# An antibody Fv against a Pseudomonas OmpA family protein

The target is an OmpA family protein from Pseudomonas, possibly a single domain of it. All structures and binding effects here are model predictions, and experiments might show something different.

Target sequence: MKFDFDKSNVKSQYMPDINNVADFMKQYPSTTTTVAGYTDSVGTDAYNLKLSQRRADAVRAALVNQGVASNRVDAVGHGKANPVATNATAEGRALNRRVEATVQAEAK

Starting Fv: VH: QVQLKESGPGLVAPSQSLSITCTVSGFSLTSSLVSWIRQPPGKGLEWLGVIFKLGQTIYNSAFLSRLSISKDNSKSQVFLKMNSLQTDDTAIYYCVRDLSSGRDVWGAGTTVTVSS VL: DVLMTQTPLSLPVSLGDQASISCRSSQSLVHSDGNTFLEWYLQKPGQSPQLLIYKVSNRYSGVPDRFSGSGSGTDFTLKINRVEAEDLGLYYCFQDSHPHSTFGGGTKLEIK

The two are predicted to dock like this:
Amino acid sequence: MKFDFDKSNVKSQYMPDINNVADFMKQYPSTTTTVAGYTDSVGTDAYNLKLSQRRADAVRAALVNQGVASNRVDAVGHGKANPVATNATAEGRALNRRVEATVQAEAK
Amino acid sequence: QVQLKESGPGLVAPSQSLSITCTVSGFSLTSSLVSWIRQPPGKGLEWLGVIFKLGQTIYNSAFLSRLSISKDNSKSQVFLKMNSLQTDDTAIYYCVRDLSSGRDVWGAGTTVTVSS
Amino acid sequence: DVLMTQTPLSLPVSLGDQASISCRSSQSLVHSDGNTFLEWYLQKPGQSPQLLIYKVSNRYSGVPDRFSGSGSGTDFTLKINRVEAEDLGLYYCFQDSHPHSTFGGGTKLEIK
């Protein structure tokens, strides 16, 4: 899921992805998810840490609003850590401005 | 119910270090941020810093060289350490639950007096 | 760092008056489309501060609708439609839009 530069709102084009994750988690009630927010490298570490947390919180709120119990969704901002593309190009930076959701089943 | 409780030394001599423990209940430190705010006697509120879920911190730049915030998630505790205290560090110190919708639950605060 | 200037420093009122408190920031608090992390807090005598308004105009849970927030960019206002005795105390604006979060200097709402 991607974000515009310096923004944390969930775009309407990603609501199908959120709905699919929420439906899966409702079908499998022992699952949890960690929502990890990320930025590109533009700006200070402190600025990016706050922005990435806001991105993760926005996706968490959307999942909870779709009926996932709030205690099953964790939202964590990582700032500019773990780039998936080069920060040297605008295209690479756009790919880094993202949220990743990892759905986990209960161990055992 | 969500609660935060500060526990500090009360009286500290100048040039010494301050250590305050914030014990939280009713929420997990893995699910919320915690900020530290202080209020000198008869003065306004001063933001000190915040600790994020993974332990990253942002500090007020005026305190960056002498302030440390840490936590132990398993003990539900957040720690404030401030070195090189001066008399103008006398204040009530608060730990606060920090959400994107604001600082919604505050501890009662602990008074720290820096005096010879 | 972002300087937050509140006016007035002291606001004497009679119960039932309207009250208006201004907060001005030295830099824009807008960094994303529609998100401005400007908050208002009340500290009643002898108590910890309590959240009133977040994101400029949203009342926190349990806050009476006589409190309203407005503004944009660098200029923000808290209004109290009809002041009650329980509203007396110190009011602070706060910004969380920049990495170093900052409080305003405070406004004391008190009886004439």
């Amino acid at each position: 899921m991607k974000f515009d530069f310096d923004k944390s709102n969930v775009k309407s084009q990603y609501m199908p992805d959120i709905n699919n994750v929420a439906d899966f988690m409702k079908q499998y009630p022992s699952t949890t998810t960690t929502v990890a927010g990320y930025t590109d490298s533009v700006g200070t570490d402190a600025y990016n840490l706050k922005l990435s947390q806001r991105r993760a919180d926005a996706v968490r709120a959307a999942l909870v609003n779709q009926g996932v119990a709030s205690n099953r969704v964790d939202a964590v901002g990582h700032g500019k850590a773990n780039p998936v593309a080069t920060n040297a190009t605008a295209e690479g930076r756009a790919l880094n401005r993202r949220v990743e959701a990892t759905v986990q089943a209960e161990a055992k | 119910q969500v609660q935060l409780k500060e526990s500090g030394p009360g009286l500290v001599a100048p040039s010494q270090s301050l250590s305050i423990t914030c014990t939280v209940s009713g929420f997990s430190l893995t699910s919320s941020l915690v900020s530290w705010i202080r209020q000198p006697p008869g003065k306004g509120l001063e933001w000190l810093g915040v600790i994020f879920k993974l332990g990253q911190t942002i500090y007020n730049s005026a305190f960056l060289s002498r302030l440390s915030i840490s936590k132990d998630n398993s003990k539900s505790q957040v720690f404030l350490k401030m070195n090189s205290l001066q008399t103008d560090d006398t204040a009530i110190y608060y730990c606060v639950r920090d959400l994107s919708s604001g600082r919604d639950v505050w501890g009662a605060g602990t008074t720290v007096t820096v005096s010879s | 760092d972002v300087l937050m200037t509140q006016t007035p420093l002291s606001l004497p009122v009679s119960l039932g008056d309207q009250a208006s408190i201004s907060c001005r920031s030295s830099q824009s608090l807008v960094h994303s489309d529609g998100n401005t992390f400007l908050e208002w807090y009340l500290q009643k005598p002898g108590q910890s501060p309590q959240l009133l308004i977040y994101k400029v105009s949203n009342r926190y849970s349990g806050v009476p609708d006589r409190f309203s927030g407005s503004g944009s960019g660098t200029d923000f206002t808290l209004k109290i439609n009809r002041v009650e005795a329980e509203d007396l105390g110190l009011y602070y604006c706060f910004q969380d839009s920049h990495p170093h979060s900052t409080f305003g200097g405070g406004t004391k709402l008190e009886i004439k």

Numbering runs sequentially along each chain, without a standard antibody scheme. Binder residues carry VH or VL, and residues without a prefix belong to the target.

The starting design sits across a helix and a neighboring strand. In CDR-L3, VL D96 forms a salt bridge with K50, which also hydrogen bonds to VL S101 and the backbones of VL H98 and VL P99. In CDR-L1, VL F37 rests against R54 and VL D33 reaches K7. VH L33, VH F52, VH Q56 and VH I58 together cover A46, L49, K50 and Q53 on the helix, while VH K53 and VH L54 meet the strand from D74 to V76.

Each design is built on and compared with the template, the best design so far.

## The helix and its surrounding loops

VL D96→Y is predicted to destabilize the complex greatly. The aspartate pairs with K50 and makes a backbone hydrogen bond to R54, whereas the tyrosine design has no reliable pose. A bulky, neutral ring is probably a poor replacement for a small carboxylate beside two positive side chains.

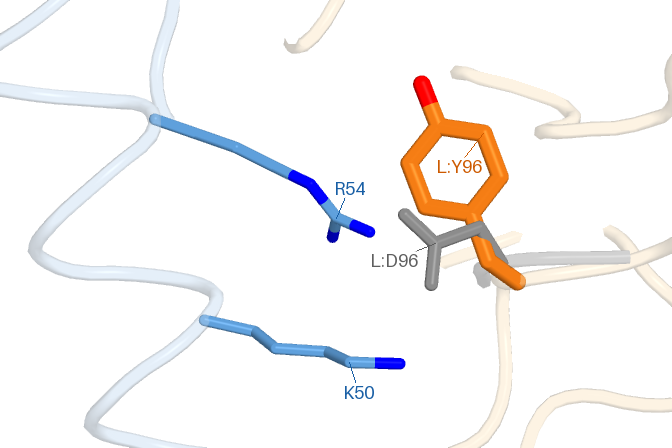
VL D96→Y beside K50 and R54, with the old side chain in gray, the new one in orange and target residues in blue. Here and below, any dashes link polar atoms that lie close in one sampled model; a bond that most other predictions lack is treated as absent in the text.

With VH L33→N and VL S97→K together, predicted binding is sharply reduced. The leucine lies against Q53 and the serine grazes R54 in the template, but the model cannot place the new design with confidence. Lost nonpolar contact or a positive charge near R54 could each be responsible.

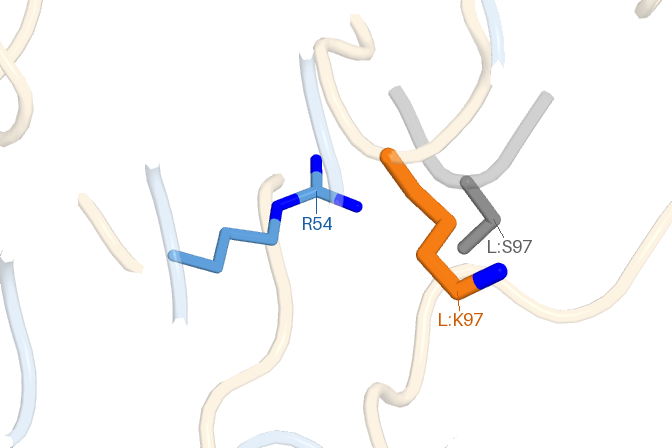
VL S97→K, shown with R54.

VL H98→S leaves predicted binding essentially unchanged. Serine keeps the hydrogen bond to K50, which comes from the backbone and so need not depend on the histidine ring. Elsewhere, VL H31 gains contact with R54 and VH L33 loses contact with Q53. The template retains histidine.

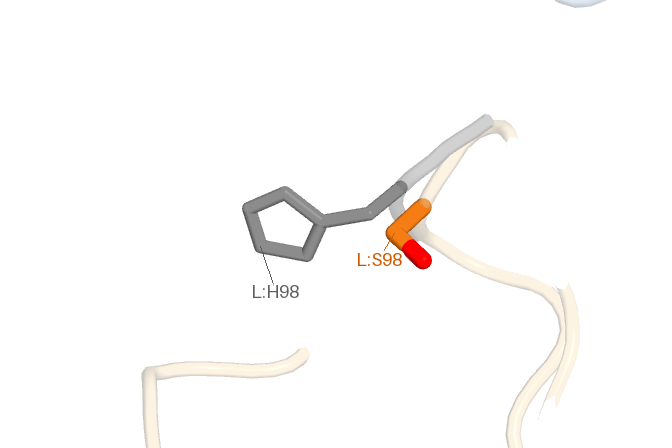
VL H98→S, with no target residue near enough to be drawn.

VH F52→V is predicted to destabilize the complex severely. The phenylalanine spans L49, K50 and Q53, and with valine no dependable pose emerges. A short, branched side chain probably cannot cover the same stretch of helix.

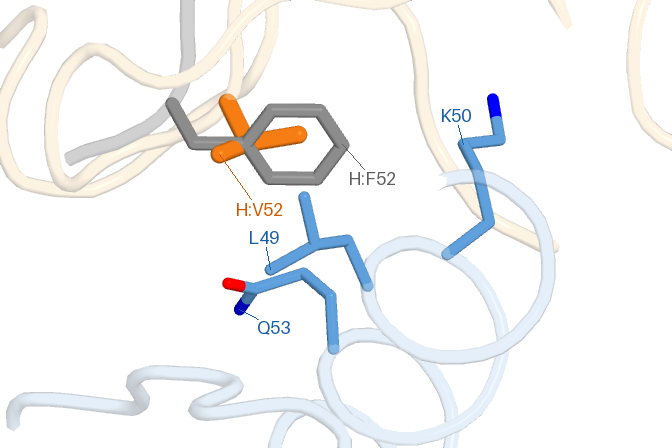
VH F52→V with L49, K50 and Q53.

For VH L33→P, predicted binding is again much reduced. Leucine contacts Q53, while the proline design has no trustworthy placement. Proline has less reach and constrains the backbone, either of which might disturb CDR-H1.

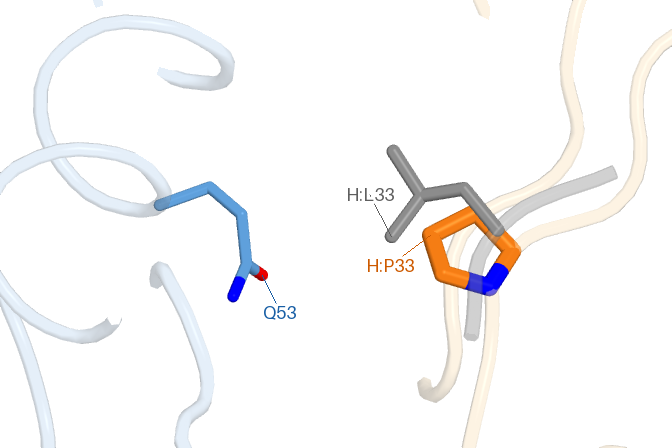
VH L33→P next to Q53.

Combining VL D33→N with VL P99→G greatly reduces predicted binding. In the template, the aspartate touches K7, and the proline sits against A46 and Y47 with its backbone bonded to K50. The new pose is uncertain. Removing a charge near lysine and loosening CDR-L3 with glycine are both plausible costs, which this pair cannot separate.

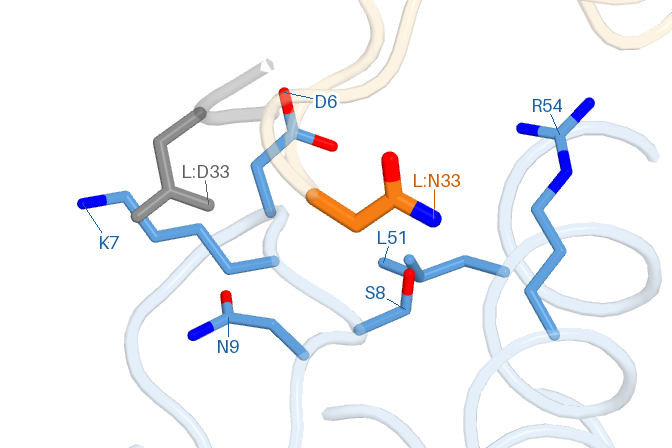
VL D33→N overlaid on the template's pose, with D6, K7, S8, N9, L51 and R54.

## Around Y47, K50 and R54, and across to CDR-H1

VL H31→M is predicted to stabilize the complex. Histidine only brushes D6 and Y47, whereas methionine settles against Y47 and R54. Its flexible, nonpolar chain may fit better between an aromatic ring and the aliphatic part of an arginine. VH S100 also gains a hydrogen bond to D57, although VH F52 loses contact with Q53. This design becomes the template.

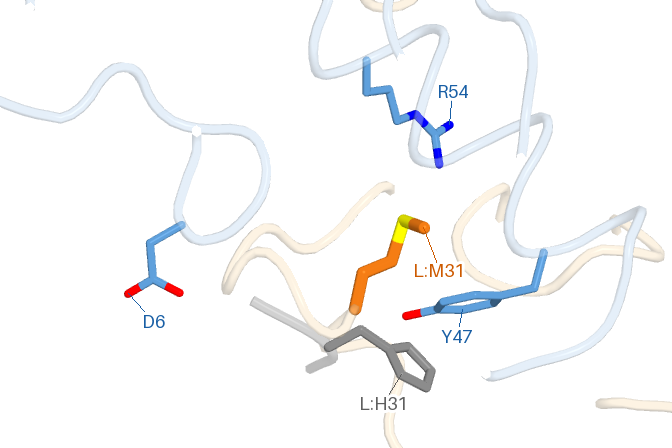
VL H31→M with D6, Y47 and R54.

After VL D96→R, predicted binding is drastically reduced. In the current template, the aspartate forms salt bridges with both K50 and R54. The arginine design cannot be placed reliably, consistent with repulsion among positive side chains.

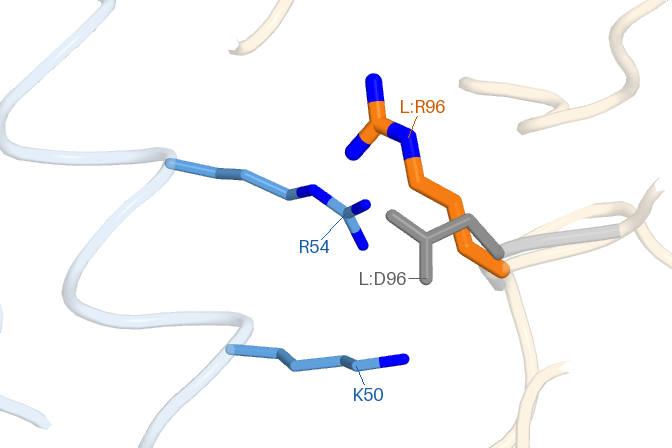
VL D96→R overlaid on the template's pose, beside K50 and R54.

The pair VH S31→A and VL D96→E is predicted to destabilize the complex strongly. The serine only skims D74, while the aspartate bridges K50 and R54, and no convincing pose survives their replacement. Glutamate keeps the charge, so its extra length may misplace the carboxylate, but the alanine could also contribute.

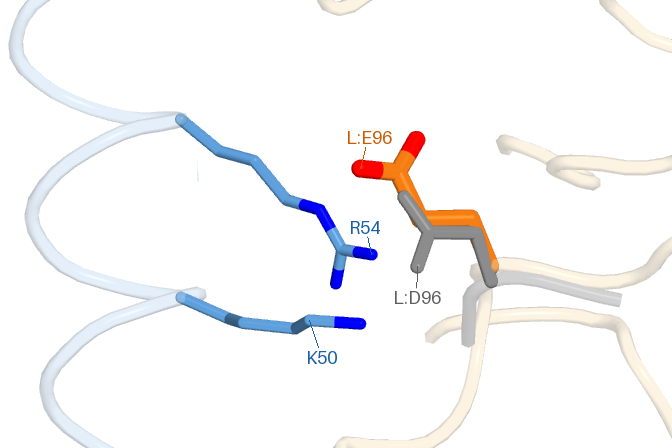
VL D96→E with K50 and R54.

With VH S31→I and VH L33→V, predicted binding is reduced. Isoleucine makes fuller contact with D74 than serine does, but offers that carboxylate no side-chain hydrogen bond. Valine loses the light touch that leucine has on Q53. Either change could account for the decline.

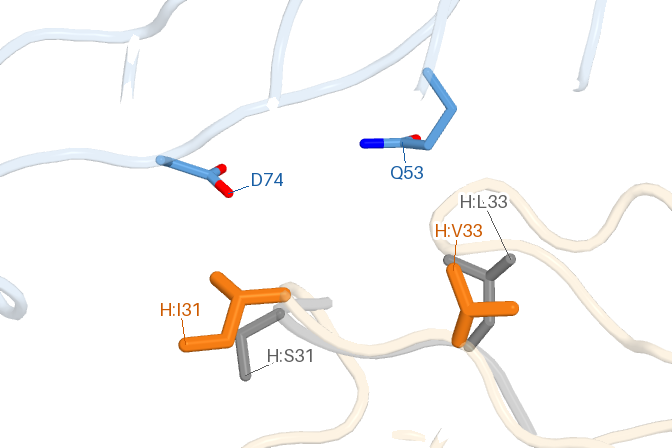
VH S31→I and VH L33→V, shown with Q53 and D74.

VL D96→Q is predicted to destabilize the complex by a wide margin. Glutamine hydrogen bonds to R54 and, through its backbone, to K50, but both salt bridges disappear, as does the backbone bond from VL P99 to K50. Neutral hydrogen bonds seem insufficient here. Taken together, the variants at VL 96 suggest a need for negative charge, perhaps specifically on a short side chain.

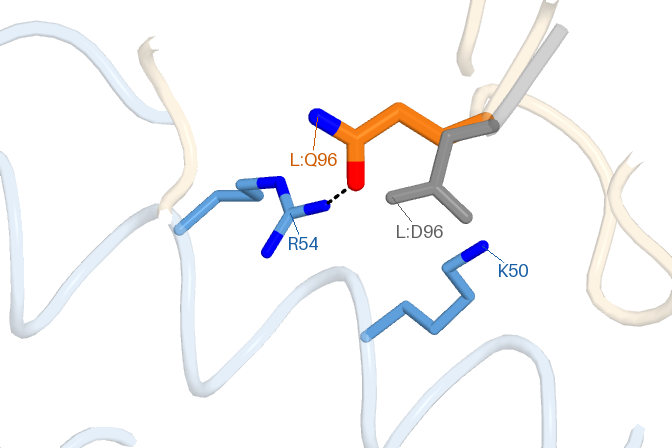
VL D96→Q beside K50 and R54.

## The VH side, from helix to strand

Predicted binding is greatly reduced by VH F52→L with VH L54→E. Leucine at VH 52 keeps contact with L49 but loses K50. The glutamate still touches V76, putting a charge against a nonpolar residue. The wider interface shifts too: VH K53 gains contact with Q53 and a salt bridge to D57, VH S100 loses its bond to D57, and VH R103 comes close to the like-charged R54. Neither substitution can be singled out.

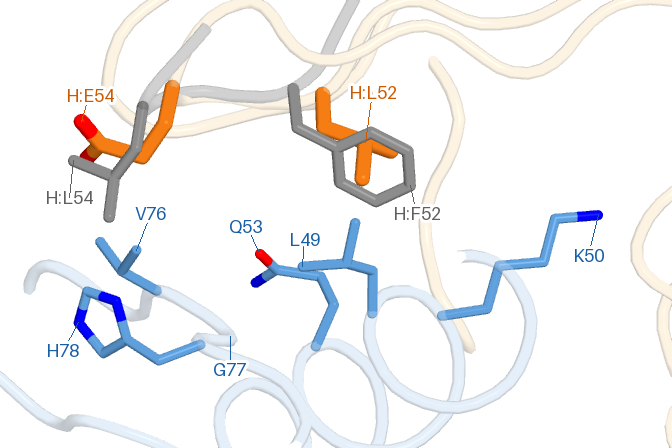
VH F52→L and VH L54→E with L49, K50, Q53, V76, G77 and H78.

VH L33→E with VL Y60→F is predicted to destabilize the complex. Glutamate grazes Q53 just as leucine does, and VL 60 has no lasting target contact with either ring. The direct contacts explain little, although the loss of the hydrogen bond between VH S100 and D57 may contribute.

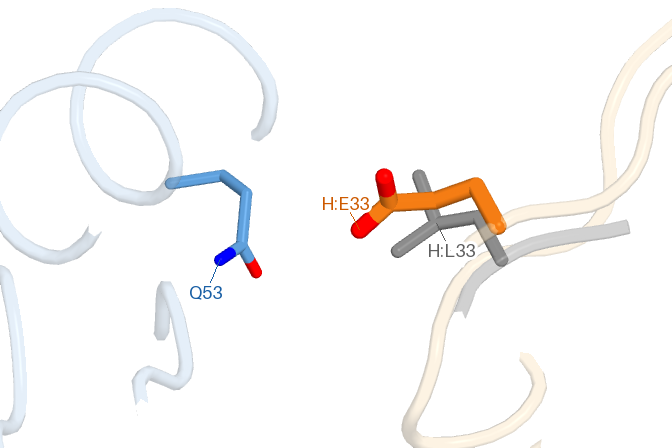
VH L33→E next to Q53.

When VH K53→L accompanies VL Y60→F, predicted binding is improved. The lysine's salt bridge to D74 and hydrogen bond to the A75 backbone give way to leucine lying against V76. An exposed salt bridge can be worth little because water competes for both charges, so covering V76 may be the better trade. VL F60 remains out of steady contact, making leucine the likelier cause, though it is not tested alone. Both substitutions enter the template.

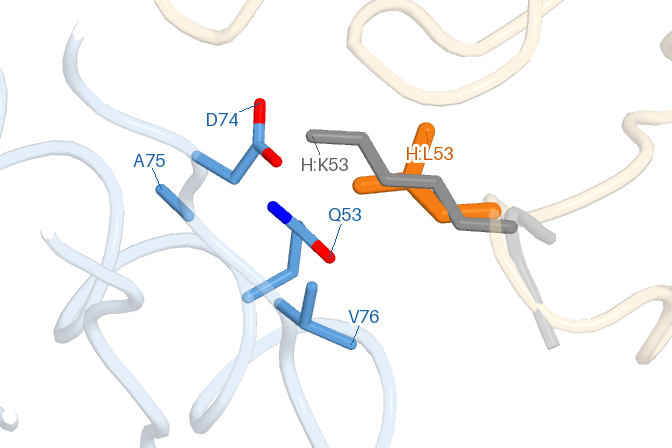
VH K53→L with Q53, D74, A75 and V76.

## The helix face from A46 to R55

VL M31→D together with VL P99→A is predicted to stabilize the complex. Aspartate only brushes Y47 and L51, where methionine makes closer contact. Alanine preserves proline's contacts with A46 and Y47 and its backbone bond to K50. Meanwhile, VL D33 leaves K7 and S8 and forms a salt bridge with R55. That rearrangement may explain the gain, but it cannot be assigned to either substitution. Both are carried into the template.

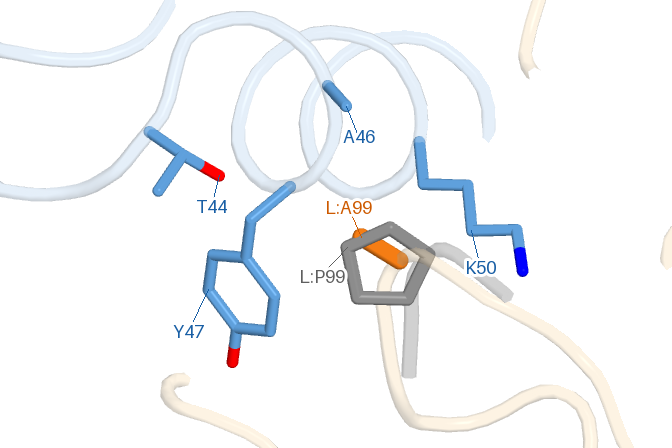
VL P99→A with T44, A46, Y47 and K50.

With VH F52→A, predicted binding is heavily reduced. Phenylalanine covers L49, K50 and Q53 in this template, and alanine reaches only L49. Alongside the valine and leucine designs, this suggests that the breadth of the ring matters beyond its nonpolar character.

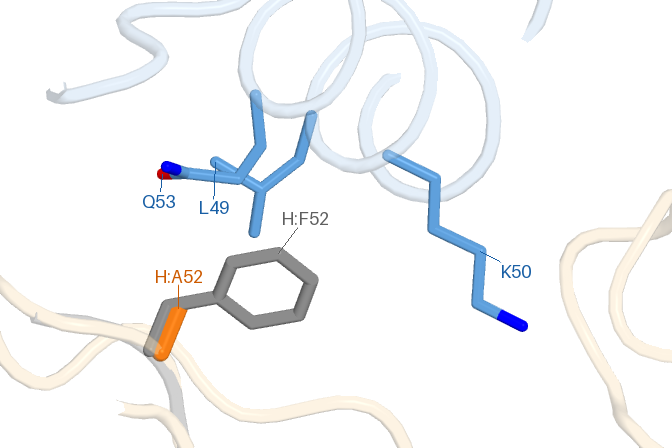
VH F52→A with L49, K50 and Q53.

VL F37→Y plus VL S97→G is predicted to destabilize the complex substantially. Tyrosine still rests on R54, while glycine keeps serine's faint contact with Y47 but loses that with R54. VL D33 leaves L51 and R55 for hydrogen bonds to S8 and N9, VL D31 gains one to Y47, and VH S100 loses its bond to D57. The new bonds apparently fail to offset the losses. The added hydroxyl, a more flexible CDR-L3, or both could drive the shift.

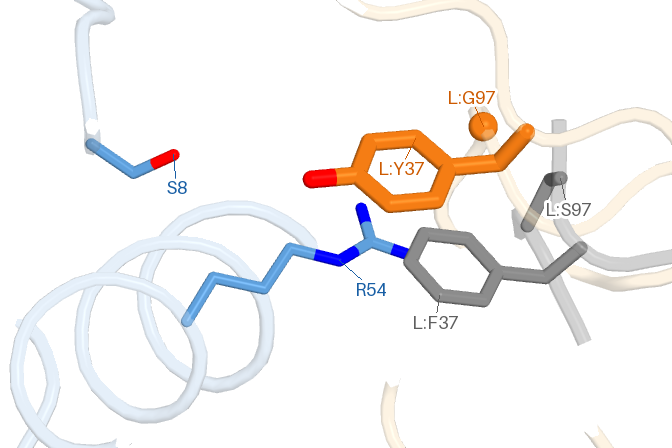
VL F37→Y and VL S97→G, shown with S8 and R54.

## What the interface asks of a binder

The best design overall is the template containing VH L53, VL D31, VL F60 and VL A99. Its predicted binding is greatly improved over the start, and its interface is modelled with confidence.

Final Fv: VH: QVQLKESGPGLVAPSQSLSITCTVSGFSLTSSLVSWIRQPPGKGLEWLGVIFLLGQTIYNSAFLSRLSISKDNSKSQVFLKMNSLQTDDTAIYYCVRDLSSGRDVWGAGTTVTVSS VL: DVLMTQTPLSLPVSLGDQASISCRSSQSLVDSDGNTFLEWYLQKPGQSPQLLIYKVSNRFSGVPDRFSGSGSGTDFTLKINRVEAEDLGLYYCFQDSHAHSTFGGGTKLEIK

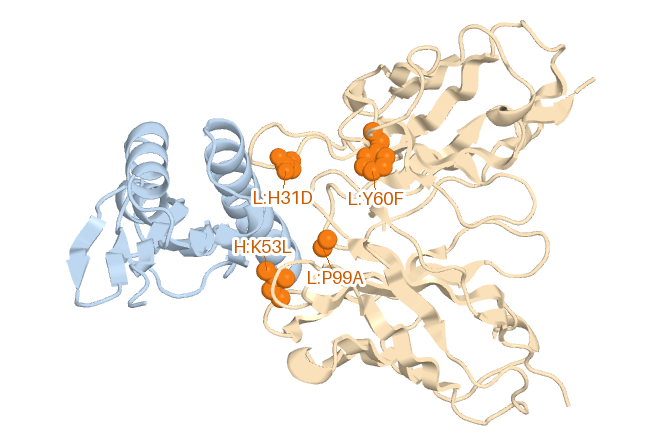
The final complex, with the target in pale blue, the binder in pale orange and side chains that differ from the start as orange spheres.

The predictions favor a binder that matches the helix's positive charges. Aspartate at VL 96 bridges K50 and R54, and every design replacing it fares far worse. VL D33 pairs with R55, VL F37 rests on R54, and VL S101 and the CDR-L3 backbone hydrogen bond to K50. Serine is tolerated at VL 98, and alanine keeps the contacts at VL 99.

On the VH side, they favor a broad aromatic ring at VH 52 over L49, K50 and Q53, leucines at VH 53 and VH 54 against V76, and leucine kept at VH 33. Small hydroxyl side chains complete the modelled interface, with VH S31 bonding to D74, VH S100 to D57 and VL S32 to Y47, though their individual contributions are not isolated.

The clearest things to avoid are a neutral or positive residue at VL 96, a smaller side chain at VH 52, and proline at VH 33. Glycine in CDR-L3, lysine at VL 97 and glutamate beside V76 also warrant caution, although the evidence against them comes only from paired substitutions.